The target is a hemerythrin domain-containing protein from Luteipulveratus sp. YIM 133132, and the sequence used here may be only one domain of it. Hemerythrin-like domains are helical bundles that typically hold a pair of iron atoms. The binder is a 69-residue minibinder, and it docks against a helical surface of the target where acidic side chains surround a patch of alanine, proline and tryptophan. Every structure, contact and binding effect described here is computed, not measured.

Target sequence: MAAVTAVALQDLKSELSSQHQQIRAMLRSVATSSGAPRAEAFDQLRTFLAVHEAAEQEHLHPIPRADGGQDVPLIDERVSEEDDAAAGMTRLEALDIGSDAFSTAFAPWADAVTAHTEAEEHQEIPALQGLVDEDAVTAATAQLRRVPHLADSTRTAEPFADQLKRARREFREDD

Starting binder sequence: DDDDDDDDLRFYRYLFKFLAKRYRRLAREDPERAERVRPAYEYARRNYGSDDPEAFEEAVDELSRLLYQ

Predicted complex (target, then binder):
């Protein structure tokens, strides 16, 4: 296996960062809207995040784990953060979107999501240098590039957990 | 009902962990504002292990409101 080139890592980081910028914009849209516009923004965020996380879980996180190296605990922490965010989304779904309870829970949850995306860019991506399979990195970038279209074409008000399961199956079966 | 209370408590503990990080950052960057928020932070921290989850949830809500004004 050839070591990962700087170009392959930069392509992956650029795609991941672009999607993280979209997530942050959706977080702002929920935070600054009310009524029907907020519900629409929340639906958009829910679907995009589910598809984005599915792509990461199926195609990004496995790469450093397959190397079996010192980075496995760092990846476990990223996955744990995703599990916490998913549980938080489920709780937010149960709150009246117009309530103060929604707003006061959403703000710190959104900051946690933002911090998680920063950790992926600044910690996980650099950990891929050296001993990882460049073909796997290139494939992960290609799978991530599918996220915006899939999220747009499958947008629904279904619970996040159901959307995540469906998206993960989609990414597993499209090899 | 006990399962619902456990889920709510778990969620608010998750939020508090991040609020505590934000409070600590505020204390470094704007100590005067952090001193104004400190009573809410300390109240939430004291209720973190409370048998009264509603008190903890209210404390977390108030702390969040102050940190995200």
């Amino acid at each position: 296996m050839a070591a990962v080139t700087a170009v392959a890592l930069q392509d992956l980081k650029s795609e991941l960062s672009s999607q993280h910028q979209q997530i942050r914009a959706m977080l702002r849209s929920v935070a600054t809207s009310s009524g029907a516009p907020r519900a629409e923004a929340f639906d958009q965020l829910r679907t995009f995040l589910a598809v984005h996380e599915a792509a990461e879980q199926e195609h990004l996180h496995p790469i450093p784990r397959a190397d079996g190296g010192q980075d496995v605990p760092l990846i476990d922490e990223r996955v744990s953060e995703e599990d916490d965010a998913a549980a938080g989304m489920t709780r937010l779904e149960a709150l009246d979107i117009g309530s103060d309870a929604f707003s006061t829970a959403f703000a710190p949850w959104a900051d946690a999501v933002t911090a998680h995306t920063e950790a992926e860019e600044h910690q996980e991506i650099p950990a891929l240098q050296g001993l990882v399979d460049e073909d796997a990195v290139t494939a992960a970038t290609a799978q991530l590039r599918r996220v915006p279209h899939l999220a747009d074409s499958t947008r629904t008000a279904e619970p996040f957990a159901d959307q995540l399961k469906r998206a993960r199956r989609e990414f597993r079966e499209d090899d | 009902d006990d399962d619902d209370d456990d889920d709510d408590l778990r969620f608010y503990r998750y939020l508090f962990k991040f609020l505590a990080k934000r409070y600590r950052r505020l204390a470094r960057e704007d100590p005067e504002r952090a001193e104004r928020v400190r009573p809410a932070y300390e109240y939430a921290r004291r209720n973190y292990g409370s048998d009264d989850p509603e008190a903890f949830e209210e404390a977390v809500d108030e702390l969040s409101r102050l940190l995200y004004q």

On the target, the acidic residues are Glu81, Asp84, Asp100 and Asp111, and the apolar patch includes Ala105, Ala107, Pro108, Trp109 and Ala112. The binder meets this surface with helices 1 and 3. From helix 1, the binder's Phe11, Tyr14, Leu15, Phe18 and Leu19 lie over the apolar patch and its edges, while Asp8 and Arg22 form salt bridges with the target's Arg91 and Asp111. From helix 3, the binder's Asp61 and Ser64 hydrogen-bond to the target's Thr104, and Tyr68 reaches Ala107, Pro108 and Asp111. This starting design is the first parent sequence.

The first candidate carries Lys17→Arg, on helix 1. The edit is predicted to be neutral, and the parent sequence stays as it is. Lys17 has no steady partner on the target, and Arg17 only grazes the target's Asp84. Both side chains are positively charged, so little probably changes for the acidic surroundings.

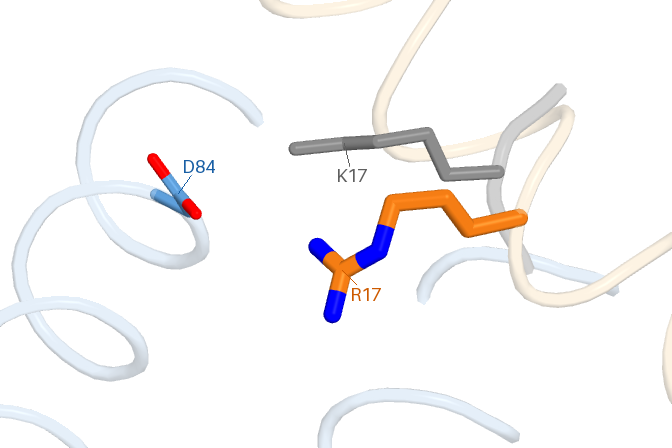
Close-up of Lys17→Arg, with the old side chain gray, the new one orange and the target's Asp84 blue. The close-ups each come from a single predicted structure, whose polar contacts are dashed; only those that persist from model to model count as bonds in the text.

The next candidate combines Leu19→Ile on helix 1 with Glu54→Asp on helix 3. Together they are predicted to be advantageous, and both enter the parent sequence. Residue 19 rests on the target's Pro108 before and after, and residue 54 has no steady target contact in either form. The one new contact is made by the binder's Arg65, which now lies against Thr104. The contacts don't show which edit matters, or why.

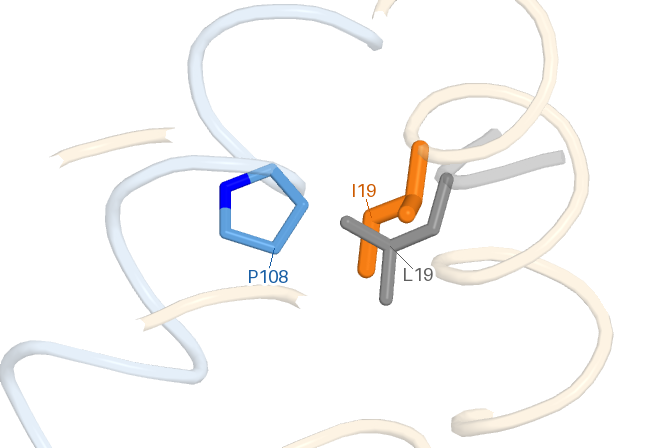
Close-up of Leu19→Ile beside the target's Pro108.

Arg65→Ser follows, on helix 3. The modelled interface deteriorates, so Arg65 is kept. In the parent sequence this arginine covers the target's Thr104; Ser65 hardly reaches it. The likely reason is size, since serine is too short to replace the long arginine side chain.

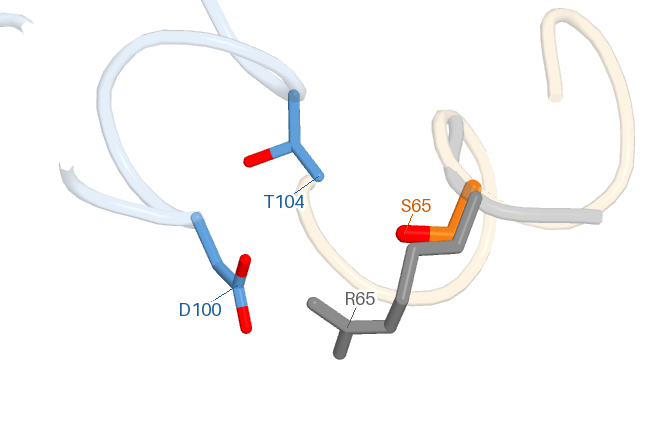
Close-up of Arg65→Ser near the target's Asp100 and Thr104.

Another candidate tests Phe18→Ala, in the middle of helix 1's contact face. The predicted effect is positive, and Ala18 joins the parent sequence. Both side chains touch the target's Ala112. Around them, the binder's Tyr14 gains contact with Ala85 and Ser64 gains contact with Pro108, although Asp61 loses its hydrogen bond to Thr104 and Arg65 its packing there. Perhaps the small alanine leaves room for neighboring side chains to settle against the target.

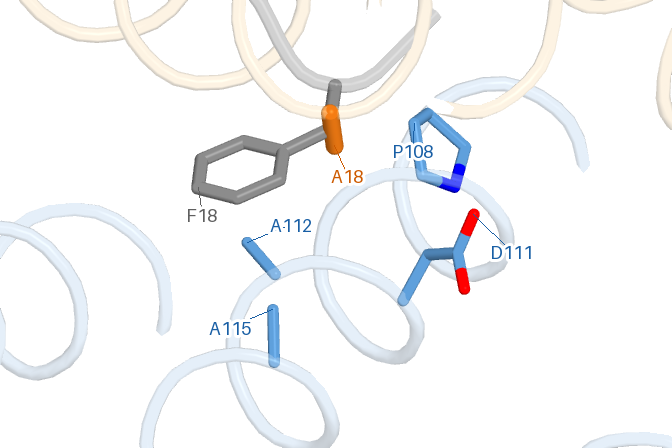
Close-up of Phe18→Ala among the target's Pro108, Asp111, Ala112 and Ala115.

Tyr14→Phe, also on helix 1, removes a hydroxyl group and keeps the aromatic ring. It is predicted to be tolerated, with no clear gain or loss, and Tyr14 remains. Either ring lies against the target's Asp84, Ala85, Trp109 and Ala112, which suggests that the ring matters more here than the hydroxyl.

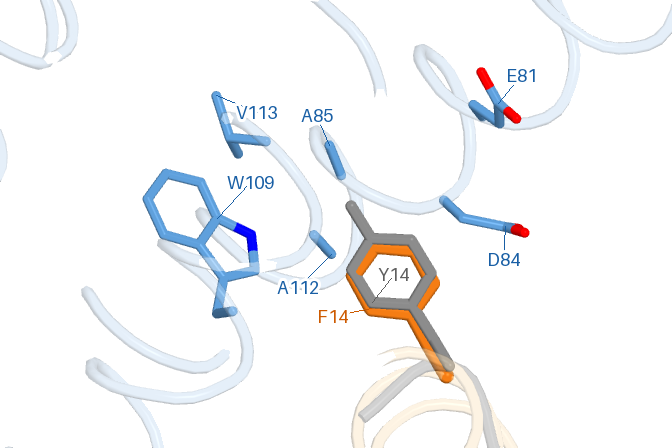
Close-up of Tyr14→Phe among the target's Glu81, Asp84, Ala85, Trp109, Ala112 and Val113.

A paired candidate brings Asp61→Ser and Tyr68→His, both on helix 3. The pair is predicted to be damaging, and neither edit is carried forward. Asp61 packs against the target's Thr104, and Ser61 makes only slight contact with it. Tyr68 covers Ala107, Pro108 and Asp111 and hydrogen-bonds to Asp111; His68 keeps the hydrogen bond and Ala107 but loses the rest. The binder's Tyr14 also lets go of Ala85. This result alone can't divide the cost between the two edits.

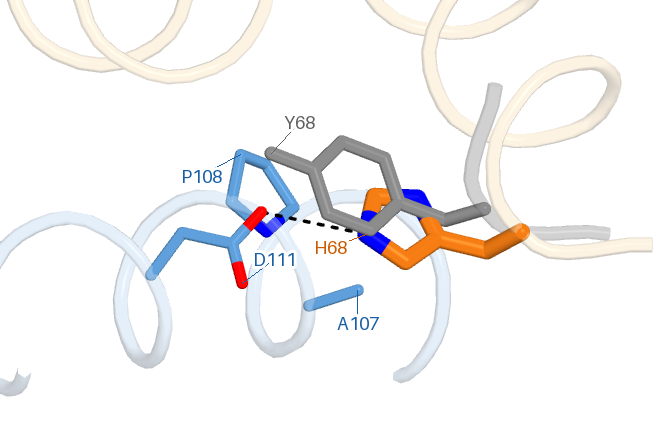
Close-up of Tyr68→His, from the paired candidate, with the target's Ala107, Pro108 and Asp111.

Tyr68→His then appears by itself. It is predicted to be deleterious, and Tyr68 stays. His68 again keeps Ala107 and the hydrogen bond to Asp111 while giving up its packing on Pro108 and Asp111. Elsewhere the binder's Phe11 loses Ala105, Tyr14 loses Trp109, and Ser64 loses its hydrogen bond to the backbone of Thr104. A plausible reason is that the smaller histidine covers less of the target than tyrosine does.

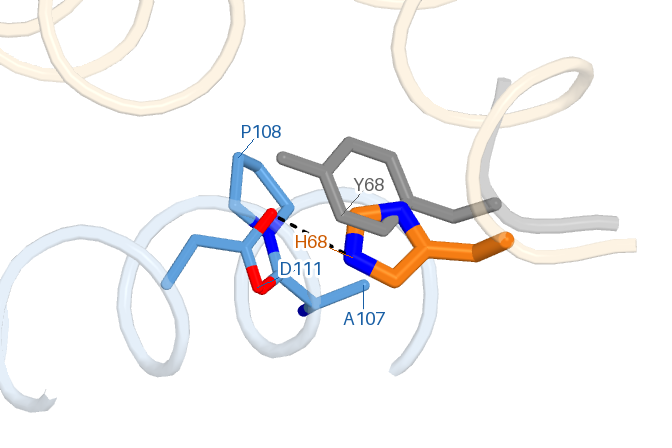
Close-up of Tyr68→His, tested alone, with the target's Ala107, Pro108 and Asp111.

Asp4→Glu lies near the start of the binder, in the acidic stretch that opens helix 1. The modelled interface neither improves nor deteriorates, and Asp4 is retained. Neither form has a steady target contact, and the charge is the same, so a neutral result is unsurprising.

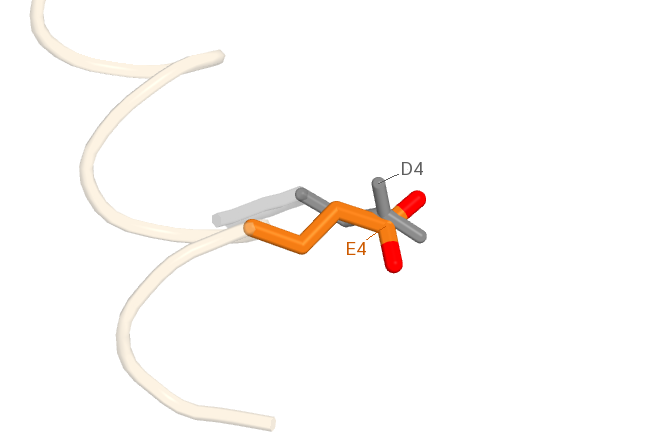
Close-up of Asp4→Glu, with no target residue close enough to be drawn.

Asp61→Ser returns without a partner. This time the modelled interface improves, and Ser61 enters the parent sequence. Residue 61 itself loses most of its contact with the target's Thr104, and Tyr14 loses Ala85. In exchange, the binder's Arg65 forms a salt bridge with Asp100 and packs on Thr104, and Ala18 reaches Pro108. Removing a negative charge close to an acidic part of the target may be what helps. The result also suggests that His68 was the costly member of the earlier pair.

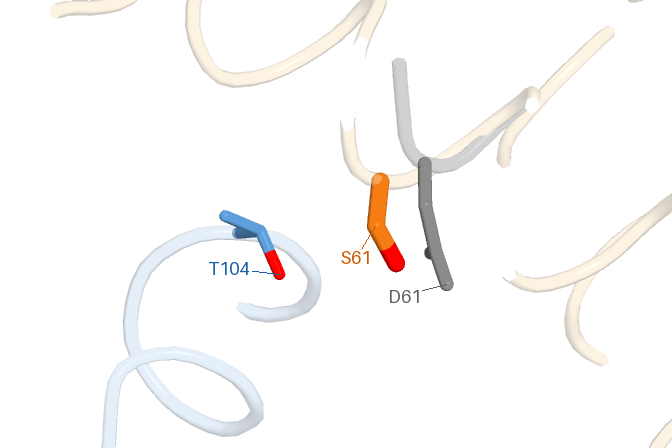
Close-up of Asp61→Ser beside the target's Thr104.

Asp8→Ala removes a charged side chain from helix 1. The edit is predicted to be neutral, and Asp8 stays in place. The salt bridge with the target's Arg91 disappears, leaving Ala8 with only a glancing contact, and the binder's Phe11 loses Leu92. This salt bridge therefore seems to add little to predicted binding.

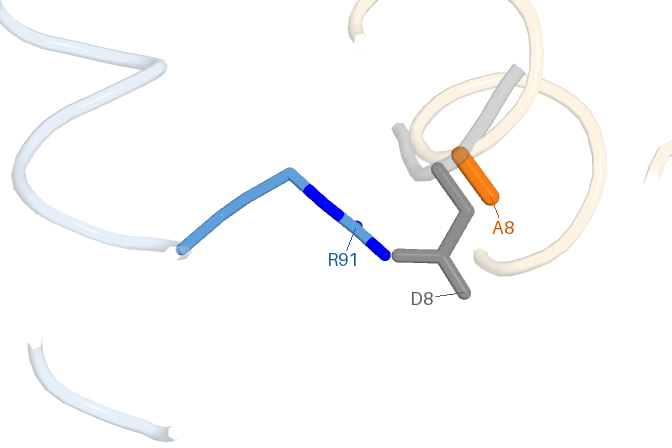
Close-up of Asp8→Ala beside the target's Arg91.

Ser64→Pro changes a helix 3 residue that faces Thr104. It is predicted to be damaging, and the parent sequence is unchanged. Pro64 still packs on the target's Thr104 and Pro108, but the serine's hydrogen bond to the backbone of Thr104 is gone. Tyr14 regains Ala85, while Phe11 loses Leu92 and Arg65 loses its salt bridge with Asp100. The missing hydrogen bond is a likely part of the cost, because proline has no hydroxyl to make it.

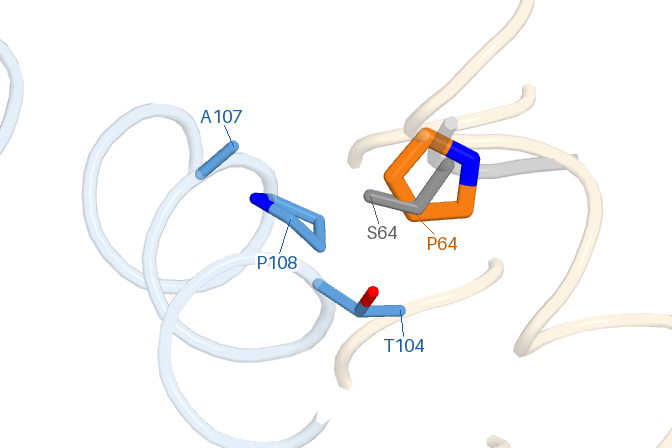
Close-up of Ser64→Pro with the target's Thr104, Ala107 and Pro108.

Ser64→Val puts a branched, apolar side chain at the same position. The predicted effect is strongly negative, and Ser64 remains. Val64, too, keeps its packing on Thr104 and Pro108 and loses the hydrogen bond. Phe11 again gives up Leu92, and Arg65 loses both Asp100 and Thr104. As with proline, the lack of a polar group at this spot probably contributes.

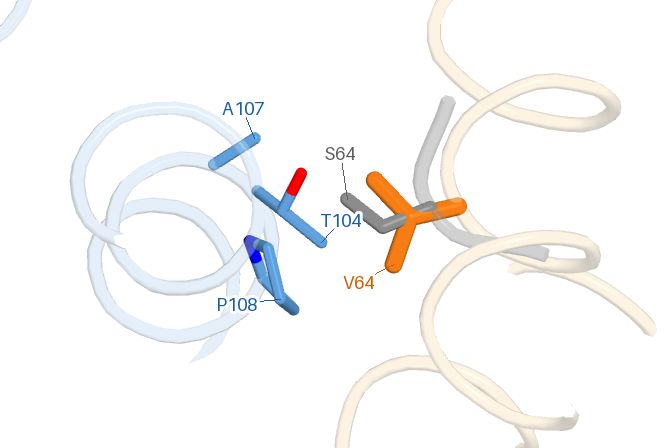
Close-up of Ser64→Val with the target's Thr104, Ala107 and Pro108.

Gln69→Tyr alters the binder's last residue, in the loop after helix 3. It is predicted to be tolerated, with no real change, and Gln69 is kept. Gln69 has no steady target contact, whereas Tyr69 packs on the target's Ser103 and Ala107 and hydrogen-bonds to the backbone of Ser103. The contacts don't explain why these additions bring no predicted benefit.

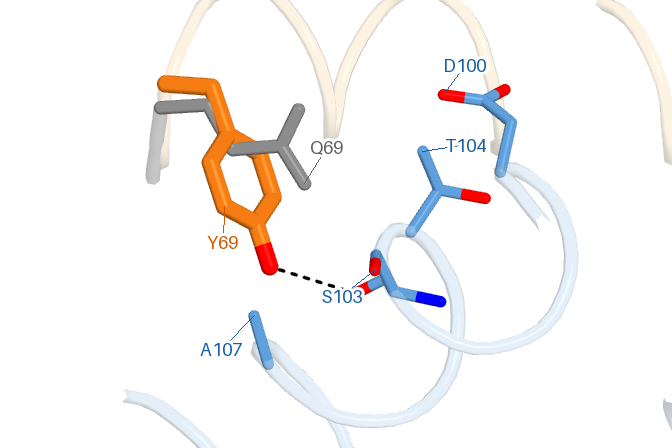
Close-up of Gln69→Tyr with the target's Asp100, Ser103, Thr104 and Ala107.

Tyr14→Phe and Tyr68→His are now combined, one on each contacting helix. The pair is predicted to be severely damaging, and both tyrosines stay. Phe14 keeps Asp84 and Ala112 and gains Ala85 but loses Trp109; His68 loses Pro108 and its packing on Asp111, as before. The binder's Phe11, Leu15 and Ala18 also lose contacts, with Leu92, Ala105 and Pro108 respectively. Reduced aromatic cover at position 68 is a likely contributor, but the share owed to each edit remains unclear.

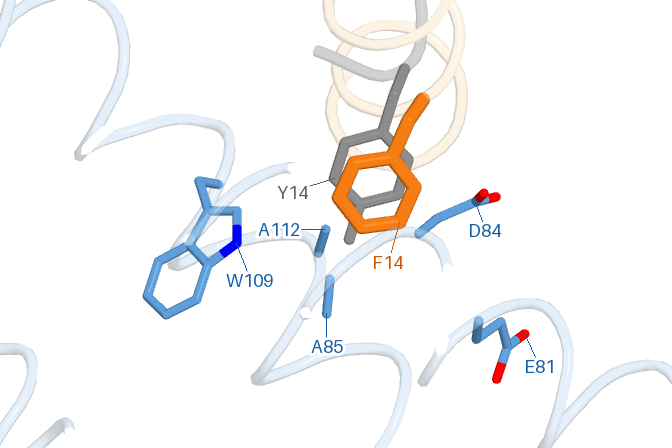
Close-up of Tyr14→Phe, from the paired candidate, with the target's Glu81, Asp84, Ala85, Trp109 and Ala112.

Asp8→Glu keeps the negative charge on a slightly longer side chain. The edit is predicted to be neutral, so Asp8 is retained. Both acids form a salt bridge with the target's Arg91, and the preserved charge fits the unchanged outcome.

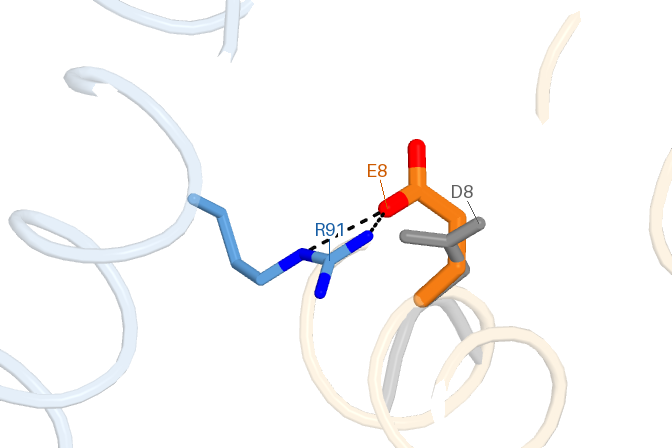
Close-up of Asp8→Glu beside the target's Arg91.

Leu15→Glu places an acid in the center of helix 1's contact face. It is predicted to be highly deleterious, and Leu15 stays. The leucine packs against the target's Ala105, Pro108 and Trp109; the model finds no reliable placement for Glu15. A charged side chain is probably a poor match for these apolar neighbors.

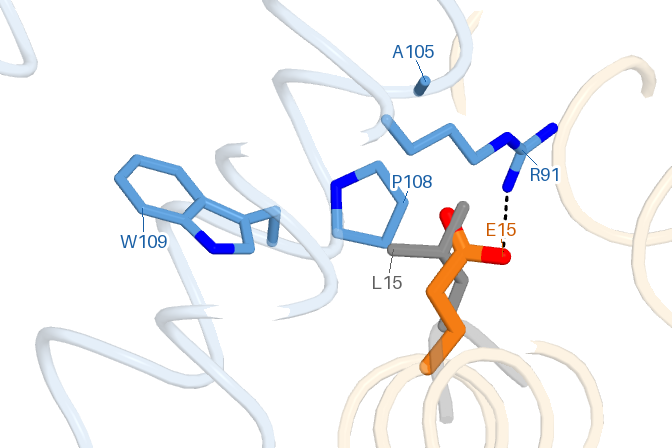
Close-up of Leu15→Glu with the target's Arg91, Ala105, Pro108 and Trp109.

Arg65→Asn revisits helix 3 with a shorter, uncharged side chain. The modelled interface deteriorates, and Arg65 is kept. Asn65 forms a hydrogen bond to Thr104 but loses the packing there and the salt bridge with Asp100. Tyr14 gains Ala85, while Phe11 loses Leu92 and Ala18 loses Pro108. The loss of positive charge beside the target's Asp100 is a reasonable explanation.

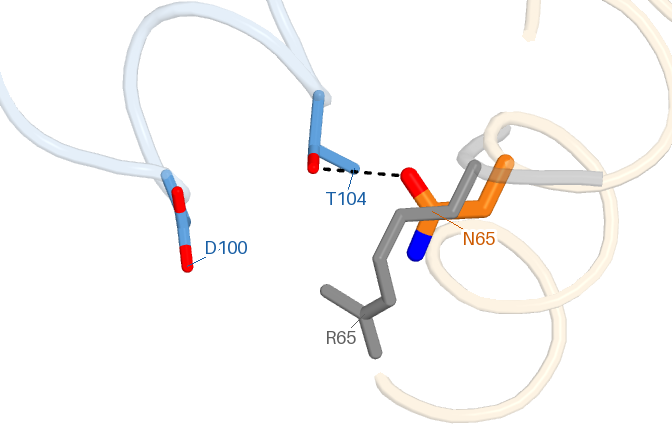
Close-up of Arg65→Asn beside the target's Asp100 and Thr104.

The best design is thus the parent sequence that carries Leu19→Ile, Glu54→Asp, Phe18→Ala and Asp61→Ser. It is predicted to be far better than the starting design, and its modelled interface is confident.

Final binder sequence: DDDDDDDDLRFYRYLFKAIAKRYRRLAREDPERAERVRPAYEYARRNYGSDDPDAFEEAVSELSRLLYQ

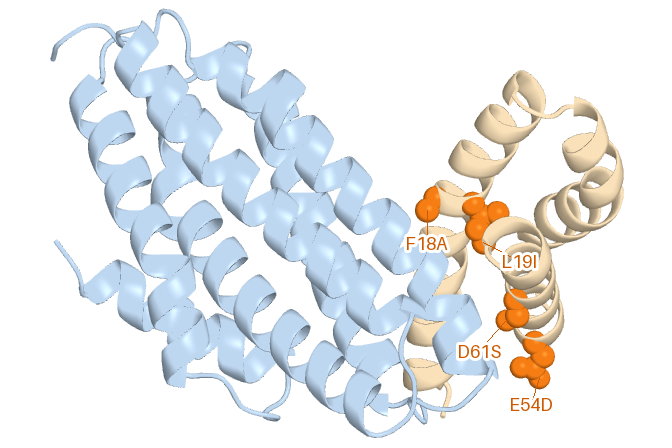
The whole final complex, with the target pale blue, the binder pale orange and the side chains that differ from the start shown as orange spheres.

For this target, the predictions favor a binder with an apolar core on helix 1 and a mixed, partly polar edge on helix 3. Position 15 carries much of that core and needs an apolar side chain such as leucine against Ala105, Pro108 and Trp109; an acid there is best avoided. Position 18 favors small alanine over phenylalanine. Position 14 tolerates the loss of its hydroxyl when changed alone, so an aromatic ring appears to be enough, though that may not hold alongside other edits. Isoleucine at 19 and aspartate at 54 are favored only as a pair.

On helix 3, position 68 favors tyrosine, whose broad ring covers Ala107 and Pro108 while its hydroxyl group can serve Asp111; histidine is disfavored. Position 65 favors a long, positively charged arginine near Asp100 and Thr104, not serine or asparagine. Position 64 favors small, polar serine, while proline and valine lose its hydrogen bond. Position 61 favors serine over aspartate, perhaps because the target is already acidic nearby. At positions 4, 8, 17 and 69, the edits tried make little predicted difference, even where they add or remove a contact, so a new contact alone is weak evidence of a better binder.